Design review of a minibinder against a Bacteroidota LEA-2 protein

The target was a late embryogenesis abundant protein from Bacteroidota containing a LEA-2 subgroup domain. Its sequence, possibly a single domain, was: MKALISTLTIAVLALASCKAYKDVQEPEFRDVENVRLIDVGLLESKAGADLVYYNPNSFTVTLSSARGDVYVDDKYLGRFELEDKVSVKKRAEFIIPAILKIDNIGALKNQNEIYKKKEVKIRIDGVARLTKTGFSKEIPIKYEKMESVDKLRSILSRSK

The site combined largely hydrophobic strands with neighbouring helices, loops and charged side chains. The starting design, a 63-residue minibinder, met it with two helices: GEEEIKEKMKAMVEEVIEEIEEIKEEIKKDKGLTKKERRKELMSLLFILILSFPPNFAQALNQ

Modelled complex:
């Protein structure tokens, strides 16, 4: 994977499935803001984050909805959804307000097997809906990334 | 019971979020990183937050 890893996420995978891929530039990830815990339950936890992207394209679209499932080493961990629709304006930054819902029971069942490794595979599988005047299109979201468990352990150790 | 577990989980996740914000500031101050490297590290923090939920929930229940 050349230089694709750090700049492209949900929106990129959705656009890469279109026949217009040649003429469409992938949005550029820029920052994560407003990371917050929304709710904690025994069955489910809910968190939010604002993902800052830049649209290098000369077109404007609306991201009307996005939702999908999150897996760790192909075991279900939770799901994400778009908190509110997003105007993705041409040649401008836009913010994706994402909500993450974690299945605490499933997470607990898989925790020992997964977190003994050095790396785990995060996989996201979902659907986004893009709209413009007069039409809309659903685009698949597919994303995979290896993430370091050692890095996680370092952060968990520091938070104590 | 139930509320004690929720309070423990909330406290542990909020500490992870605080640590993530500190690491974000360290990343922004690290003049040795290119813009691309910085953005990669910022995205990694999001995934680390996600991955922190299972072990924190396990600890709130039994540890």
């Amino acid at each position: 994977m050349k230089a694709l890893i750090s700049t492209l996420t949900i929106a990129v995978l959705a656009l890469a499935s279109c026949k217009a891929y040649k003429d469409v530039q992938e949005p550029e990830f820029r920052d994560v803001e407003n990371v917050r815990l929304i709710d904690v339950g025994l069955l489910e936890s809910k968190a939010g984050a604002d993902l800052v992207y830049y649209n290098p394209n000369s077109f404007t679209v609306t991201l009307s909805s996005a939702r999908g499932d999150v897996y760790v080493d192909d075991k279900y961990l939770g799901r994400f959804e778009l908190e509110d629709k997003v105007s993705v304006k041409k040649r401008a930054e836009f913010i994706i307000p994402a909500i993450l819902k974690i299945d605490n029971i499933g997470a607990l069942k898989n925790q020992n097997e997964i977190y003994k490794k050095k790396e785990v595979k995060i996989r996201i599988d979902g659907v986004a809906r893009l709209t413009k005047t007069g039409f809309s299109k659903e685009i698949p979201i597919k994303y995979e990334k290896m993430e370091s468990v050692d890095k996680l352990r370092s952060i968990l150790s520091r938070s104590k | 019971g139930e509320e004690e577990i929720k309070e423990k989980m909330k406290a542990m996740v909020e500490e992870v979020i605080e640590e993530i914000e500190e690491i974000k500031e360290e990343i922004k101050k690290d003049k040795g990183l290119t813009k691309k490297e910085r953005r990669k590290e910022l995205m990694s923090l999001l995934f680390i937050l996600i991955l922190s939920f299972p072990p924190n929930f396990a600890q709130a229940l039994n540890q």

All structures and outcomes here were computed, and none was measured. Each mutant was compared with its parent, the best design so far, and its substitutions were kept only where stated. Residues belong to the binder unless assigned to the target.

The first mutant combined V to I at position 13, G to K at position 32 and L to I at position 42. Its predicted affinity rose above the starting design's, and it became the parent. I13 still touched target L37, K32 lay in the loop without a steady partner, and I42 kept target F29 but lost target D31. These contacts did not explain the gain.

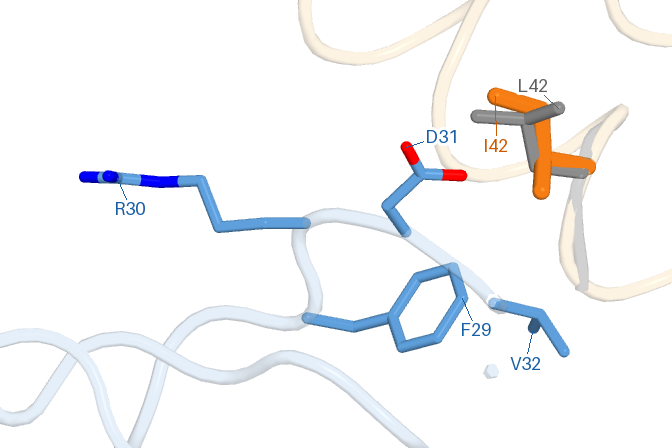
L to I at position 42 near target F29 and D31, with the old side chain gray, the new one orange and target residues blue. Each close-up shows one of several predicted models, with close polar atoms joined by dashes; the text goes by what most predictions agree on, which may be fewer bonds.

With K to Y at position 6, I to M at position 17 and L to Y at position 51, the design was predicted to bind far more loosely. No reliable complex emerged. L51 had nestled among target V72, V120, I122 and L152, where tyrosine may have been too bulky.

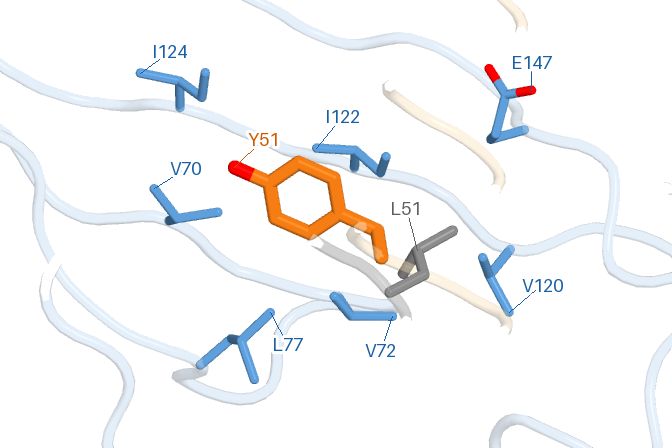
L to Y at position 51, overlaid on the parent's pose, near target V72, V120 and I122.

I to V at position 5, E to Q at position 15, L to R at position 45 and L to I at position 51 were together computed to be strongly affinity-reducing. The binder's placement became uncertain. The pocket around L51 may have required leucine's shape, though the other substitutions could also have been responsible.

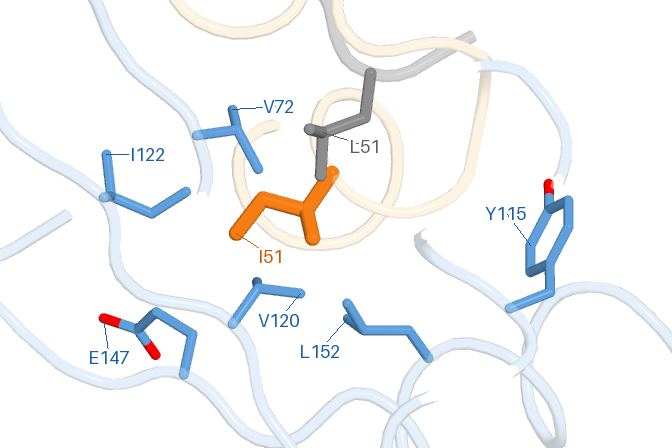
L to I at position 51 near target V72, I122 and L152.

For I to L at position 17, K to E at position 24, M to Y at position 43 and P to M at position 54, modelled binding was much lower, with no dependable pose. K24 had formed a salt bridge with target D31, which glutamate would tend to repel.

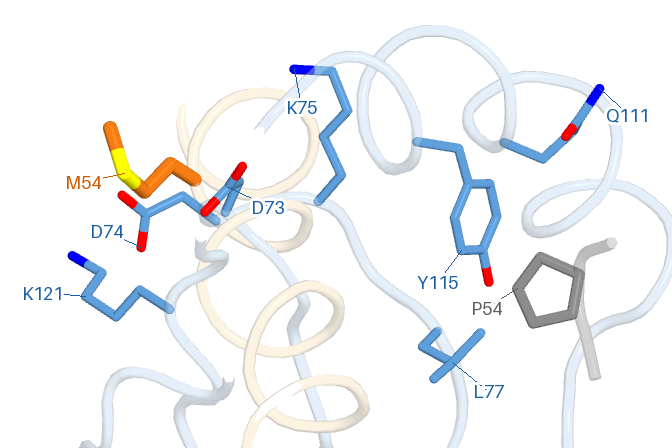
P to M at position 54, overlaid on the parent's pose, near target L77 and Y115.

The mutant with K to R at position 10, S to K at position 44 and L to K at position 46 was expected to lose much of its affinity, and could not be placed confidently. S44 had hydrogen-bonded to target E147 and L46 had rested on target V32, roles that long, charged lysines may have filled poorly.

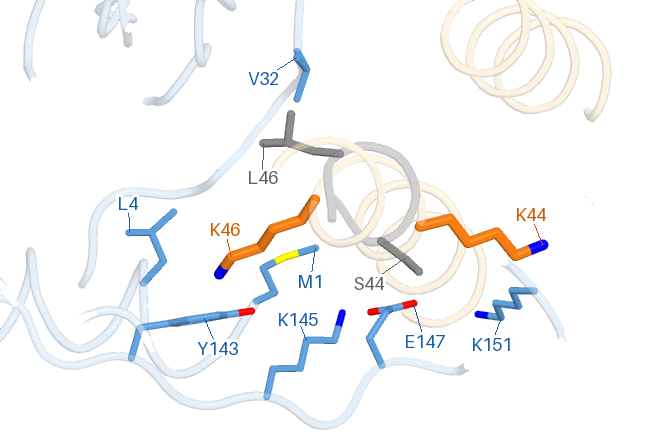
S to K at position 44 and L to K at position 46, overlaid on the parent's pose, near target V32 and E147.

After E to H at position 2, I to T at position 17, L to F at position 45 and L to K at position 46, predicted affinity sank far below the parent's. The pose was unresolved. Polar replacements for I17 and L46 may have spoiled hydrophobic packing against target V35 and V32.

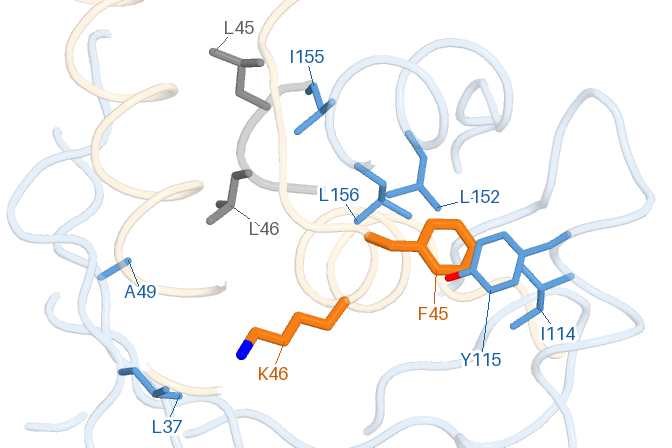
L to F at position 45 and L to K at position 46, overlaid on the parent's pose, near target L37 and I155.

With E to Q at position 15, V to I at position 16, I to M at position 42 and I to L at position 48, the design was modelled to bind more loosely. I16 settled against target I155, but L48 lost isoleucine's contacts with target E147 and I155, suggesting a poorer fit.

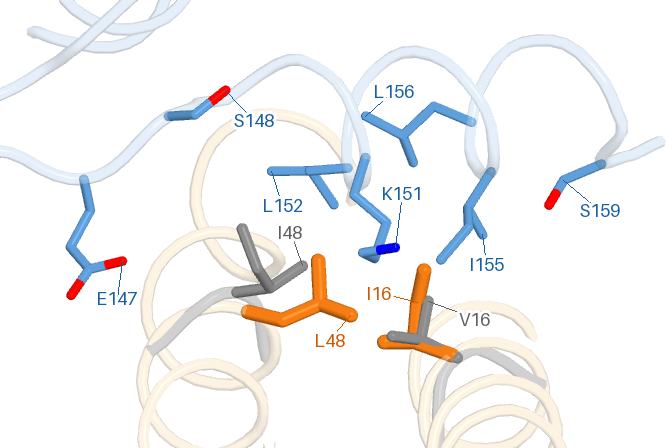
I to L at position 48 and V to I at position 16 near target E147 and I155.

R to D at position 39, M to W at position 43, F to V at position 47 and N to D at position 56 were jointly predicted to be affinity-reducing. D39 replaced a like-charge pairing with a salt bridge to target R30, and W43 hydrogen-bonded to target Y143 and E147. Losses may have outweighed these gains: V47 covered less surface, and S44 and L51 lost their hydrogen bonds.

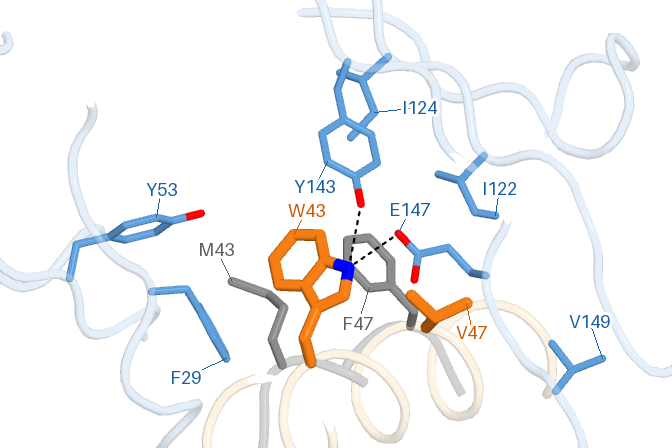
F to V at position 47 and M to W at position 43 near target F29, I122 and Y143.

For I to A at position 13, E to D at position 21 and F to T at position 53, computed binding was much lower. A13 still reached target L37, but T53 kept only target I102, losing the ring's contacts with target L37 and S45. The smaller residues probably left this patch underfilled.

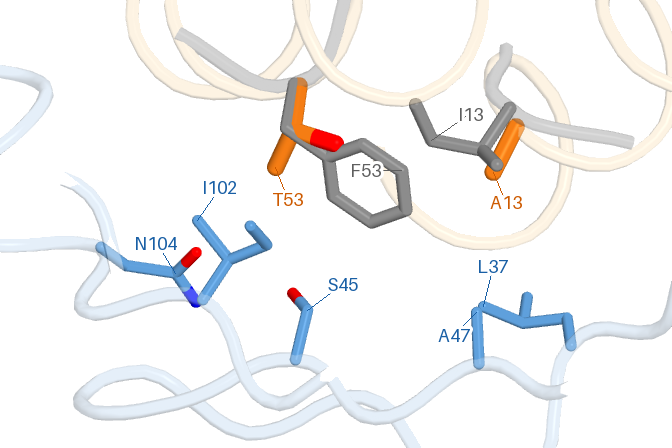
F to T at position 53 and I to A at position 13 near target L37 and I102.

The mutant carrying E to L at position 2, M to I at position 43 and L to S at position 46 was predicted to lose affinity sharply. Its placement was unreliable. Serine may have been too small and polar to replace L46 against target V32.

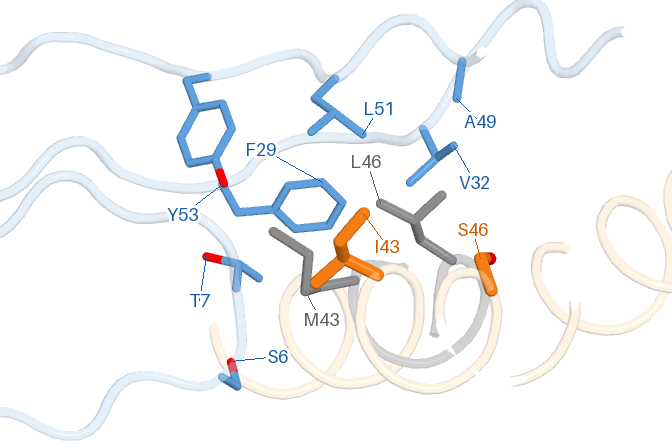
M to I at position 43 and L to S at position 46 near target F29 and V32.

After I to D at position 13, E to T at position 41 and L to K at position 51, expected affinity fell far below the parent's, and no convincing complex formed. Plausible causes were charges at formerly hydrophobic contacts and removal of E41's salt bridge to target K151.

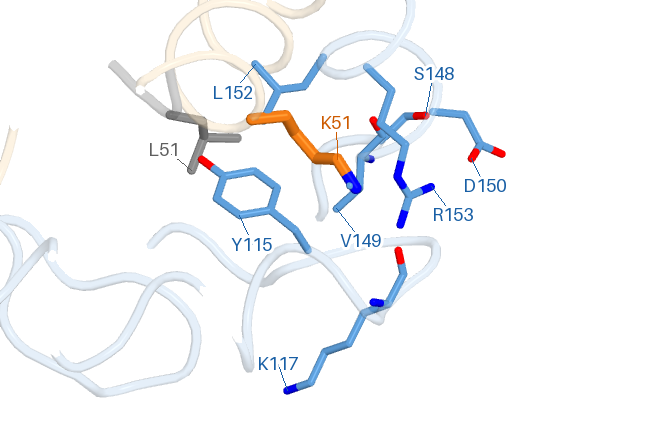
L to K at position 51, overlaid on the parent's pose, near target Y115 and L152.

With K to Y at position 6, I to V at position 17, R to K at position 39 and F to V at position 47, predicted binding was far looser. V17 lost target R36, and V47 lost target I124 and K145. I5 and I13 also left their hydrophobic partners, suggesting a disturbed first helix.

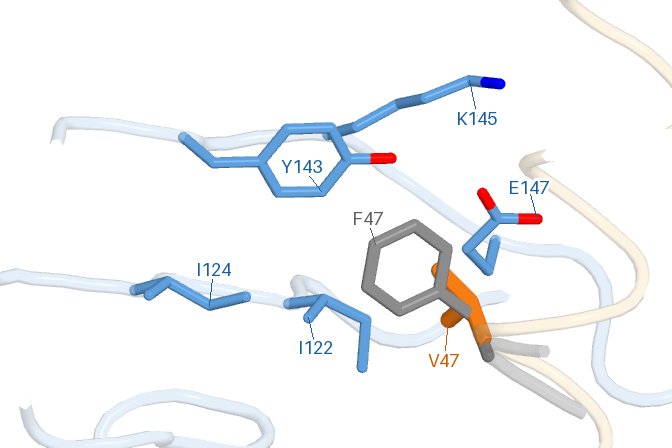
F to V at position 47 near target I122, I124 and Y143.

E to N at position 15, I to Q at position 23 and F to L at position 47 were together computed to be roughly affinity-neutral. N15 kept target S159, Q23 kept target I155, and L47 preserved the ring's contacts except target I124.

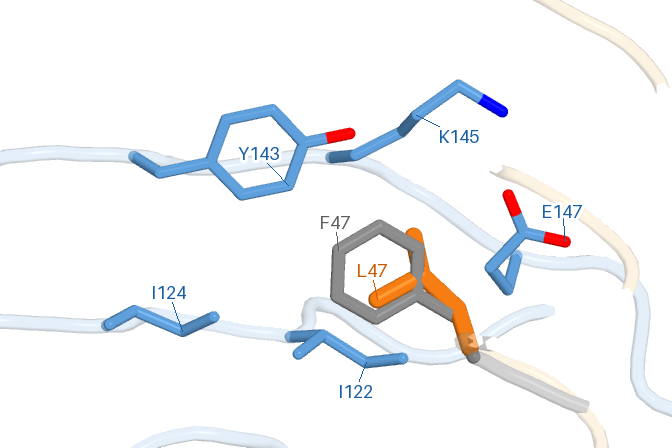
F to L at position 47 near target I122, I124 and Y143.

For K to E at position 24, E to M at position 41, F to I at position 53 and A to L at position 58, modelled binding was much lower and the pose doubtful. Removing the salt-bridge partners of target D31 and K151, along with the F53 ring, offered several possible causes.

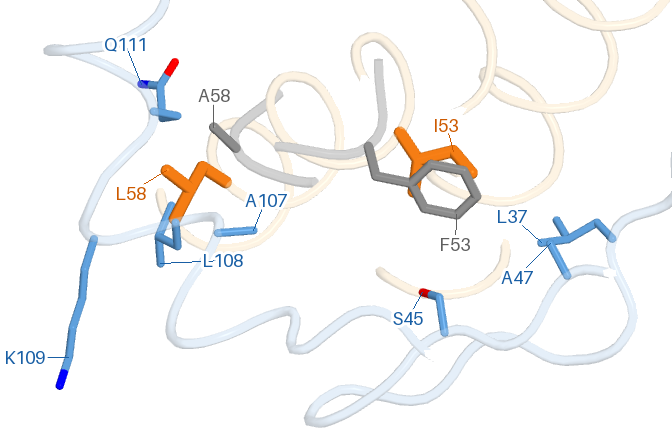
F to I at position 53 and A to L at position 58, overlaid on the parent's pose, near target L37 and Q111.

The mutant with M to F at position 9, E to K at position 18, I to Q at position 48 and L to F at position 49 was predicted to gain affinity, and became the parent. Q48 still lay against target K151, L152 and I155, while adding hydrogen bonds to target E147 and the backbone of target S148 and L152. F49 pressed against target V35 and A47, where leucine had only grazed the valine. F9 stayed on target V40, and K18 made no steady contact. Both the amide's bonds and the F49 ring may have helped, but neither was tested alone.

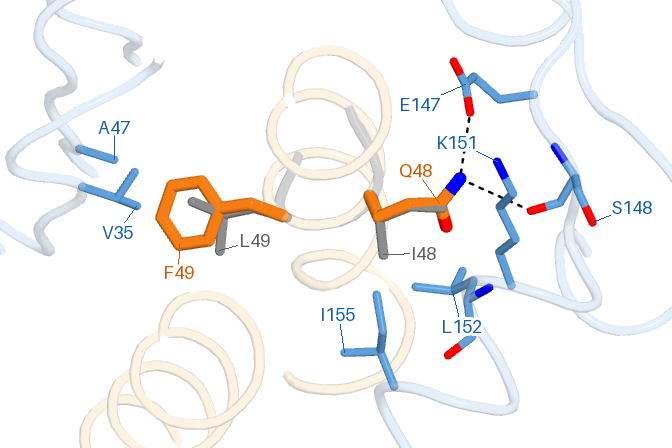
I to Q at position 48 and L to F at position 49 near target V35, A47, E147 and S148.

After E to L at position 14, Q to E at position 59 and L to I at position 61, predicted affinity stayed about level with the new parent's. E59 gained a salt bridge to target K160, L14 brushed target L37, and I61 drew back from target L108, perhaps offsetting those additions.

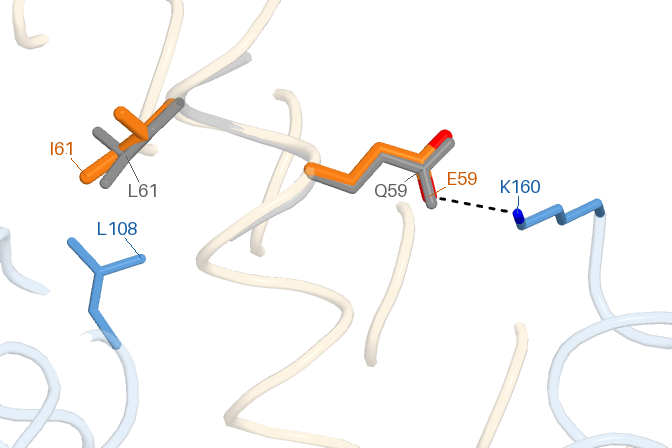
L to I at position 61 and Q to E at position 59 near target L108 and K160.

With E to D at position 15, I to T at position 42 and F to G at position 47, the design was expected to bind much like the parent. D15 and T42 kept their predecessors' contacts. G47 gave up nearly all the ring's packing, suggesting that F47 was dispensable in this parent.

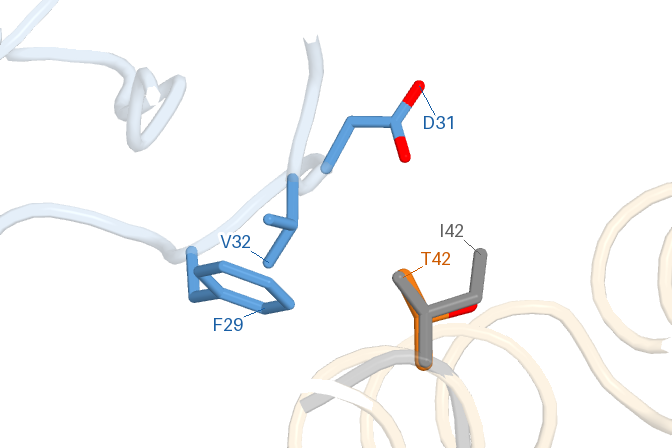
I to T at position 42 near target F29, D31 and V32.

K to L at position 24, R to L at position 39, E to K at position 41 and L to R at position 45 were jointly modelled as affinity-reducing. L24 and K41 lost the salt bridges to target D31 and K151, and R45 brought positive charge beside that lysine, probably worsening the electrostatic match.

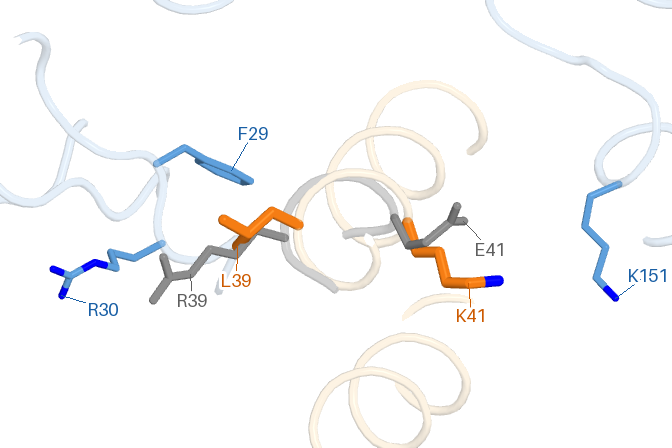
R to L at position 39 and E to K at position 41 near target F29, R30 and K151.

The best design carried F9, I13, K18, K32, I42, Q48 and F49. It had a confidently modelled interface and was predicted to bind far better than the start: GEEEIKEKFKAMIEEVIKEIEEIKEEIKKDKKLTKKERRKEIMSLLFQFILSFPPNFAQALNQ

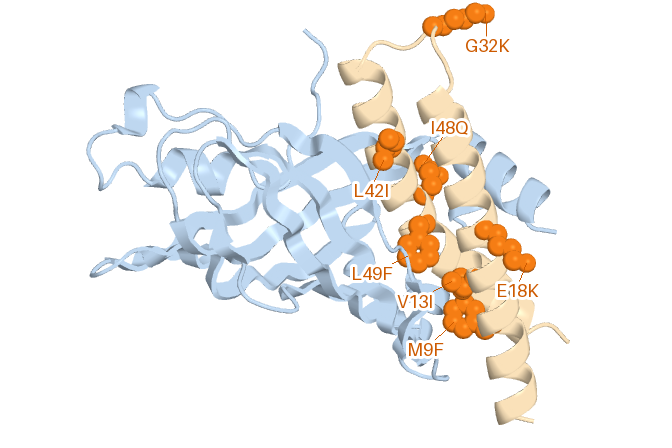
The final complex, with the target pale blue, the binder pale orange and side chains changed from the start as orange spheres.

Because substitutions always came in groups, preferences at single positions remained inferences. The predictions favored a hydrophobic core, with L46 on target V32, L51 in the pocket around target V72 and I122, and F53 against target L37 and I102, supported by I13 and I17. Every mutant that altered position 17, 46, 51 or 53 fared far worse, even with a similar side chain there. They also favored a hydrogen-bonding glutamine at position 48 beside an aromatic ring at position 49, and complementary charges, with K24 facing target D31 and E41 facing target K151. Positions 15, 42 and 47 tolerated some change, although both mutants containing V47 fared poorly. The changes to avoid, on these predictions, were shrinking or charging the core, breaking those salt bridges and adding positive charge near target K151.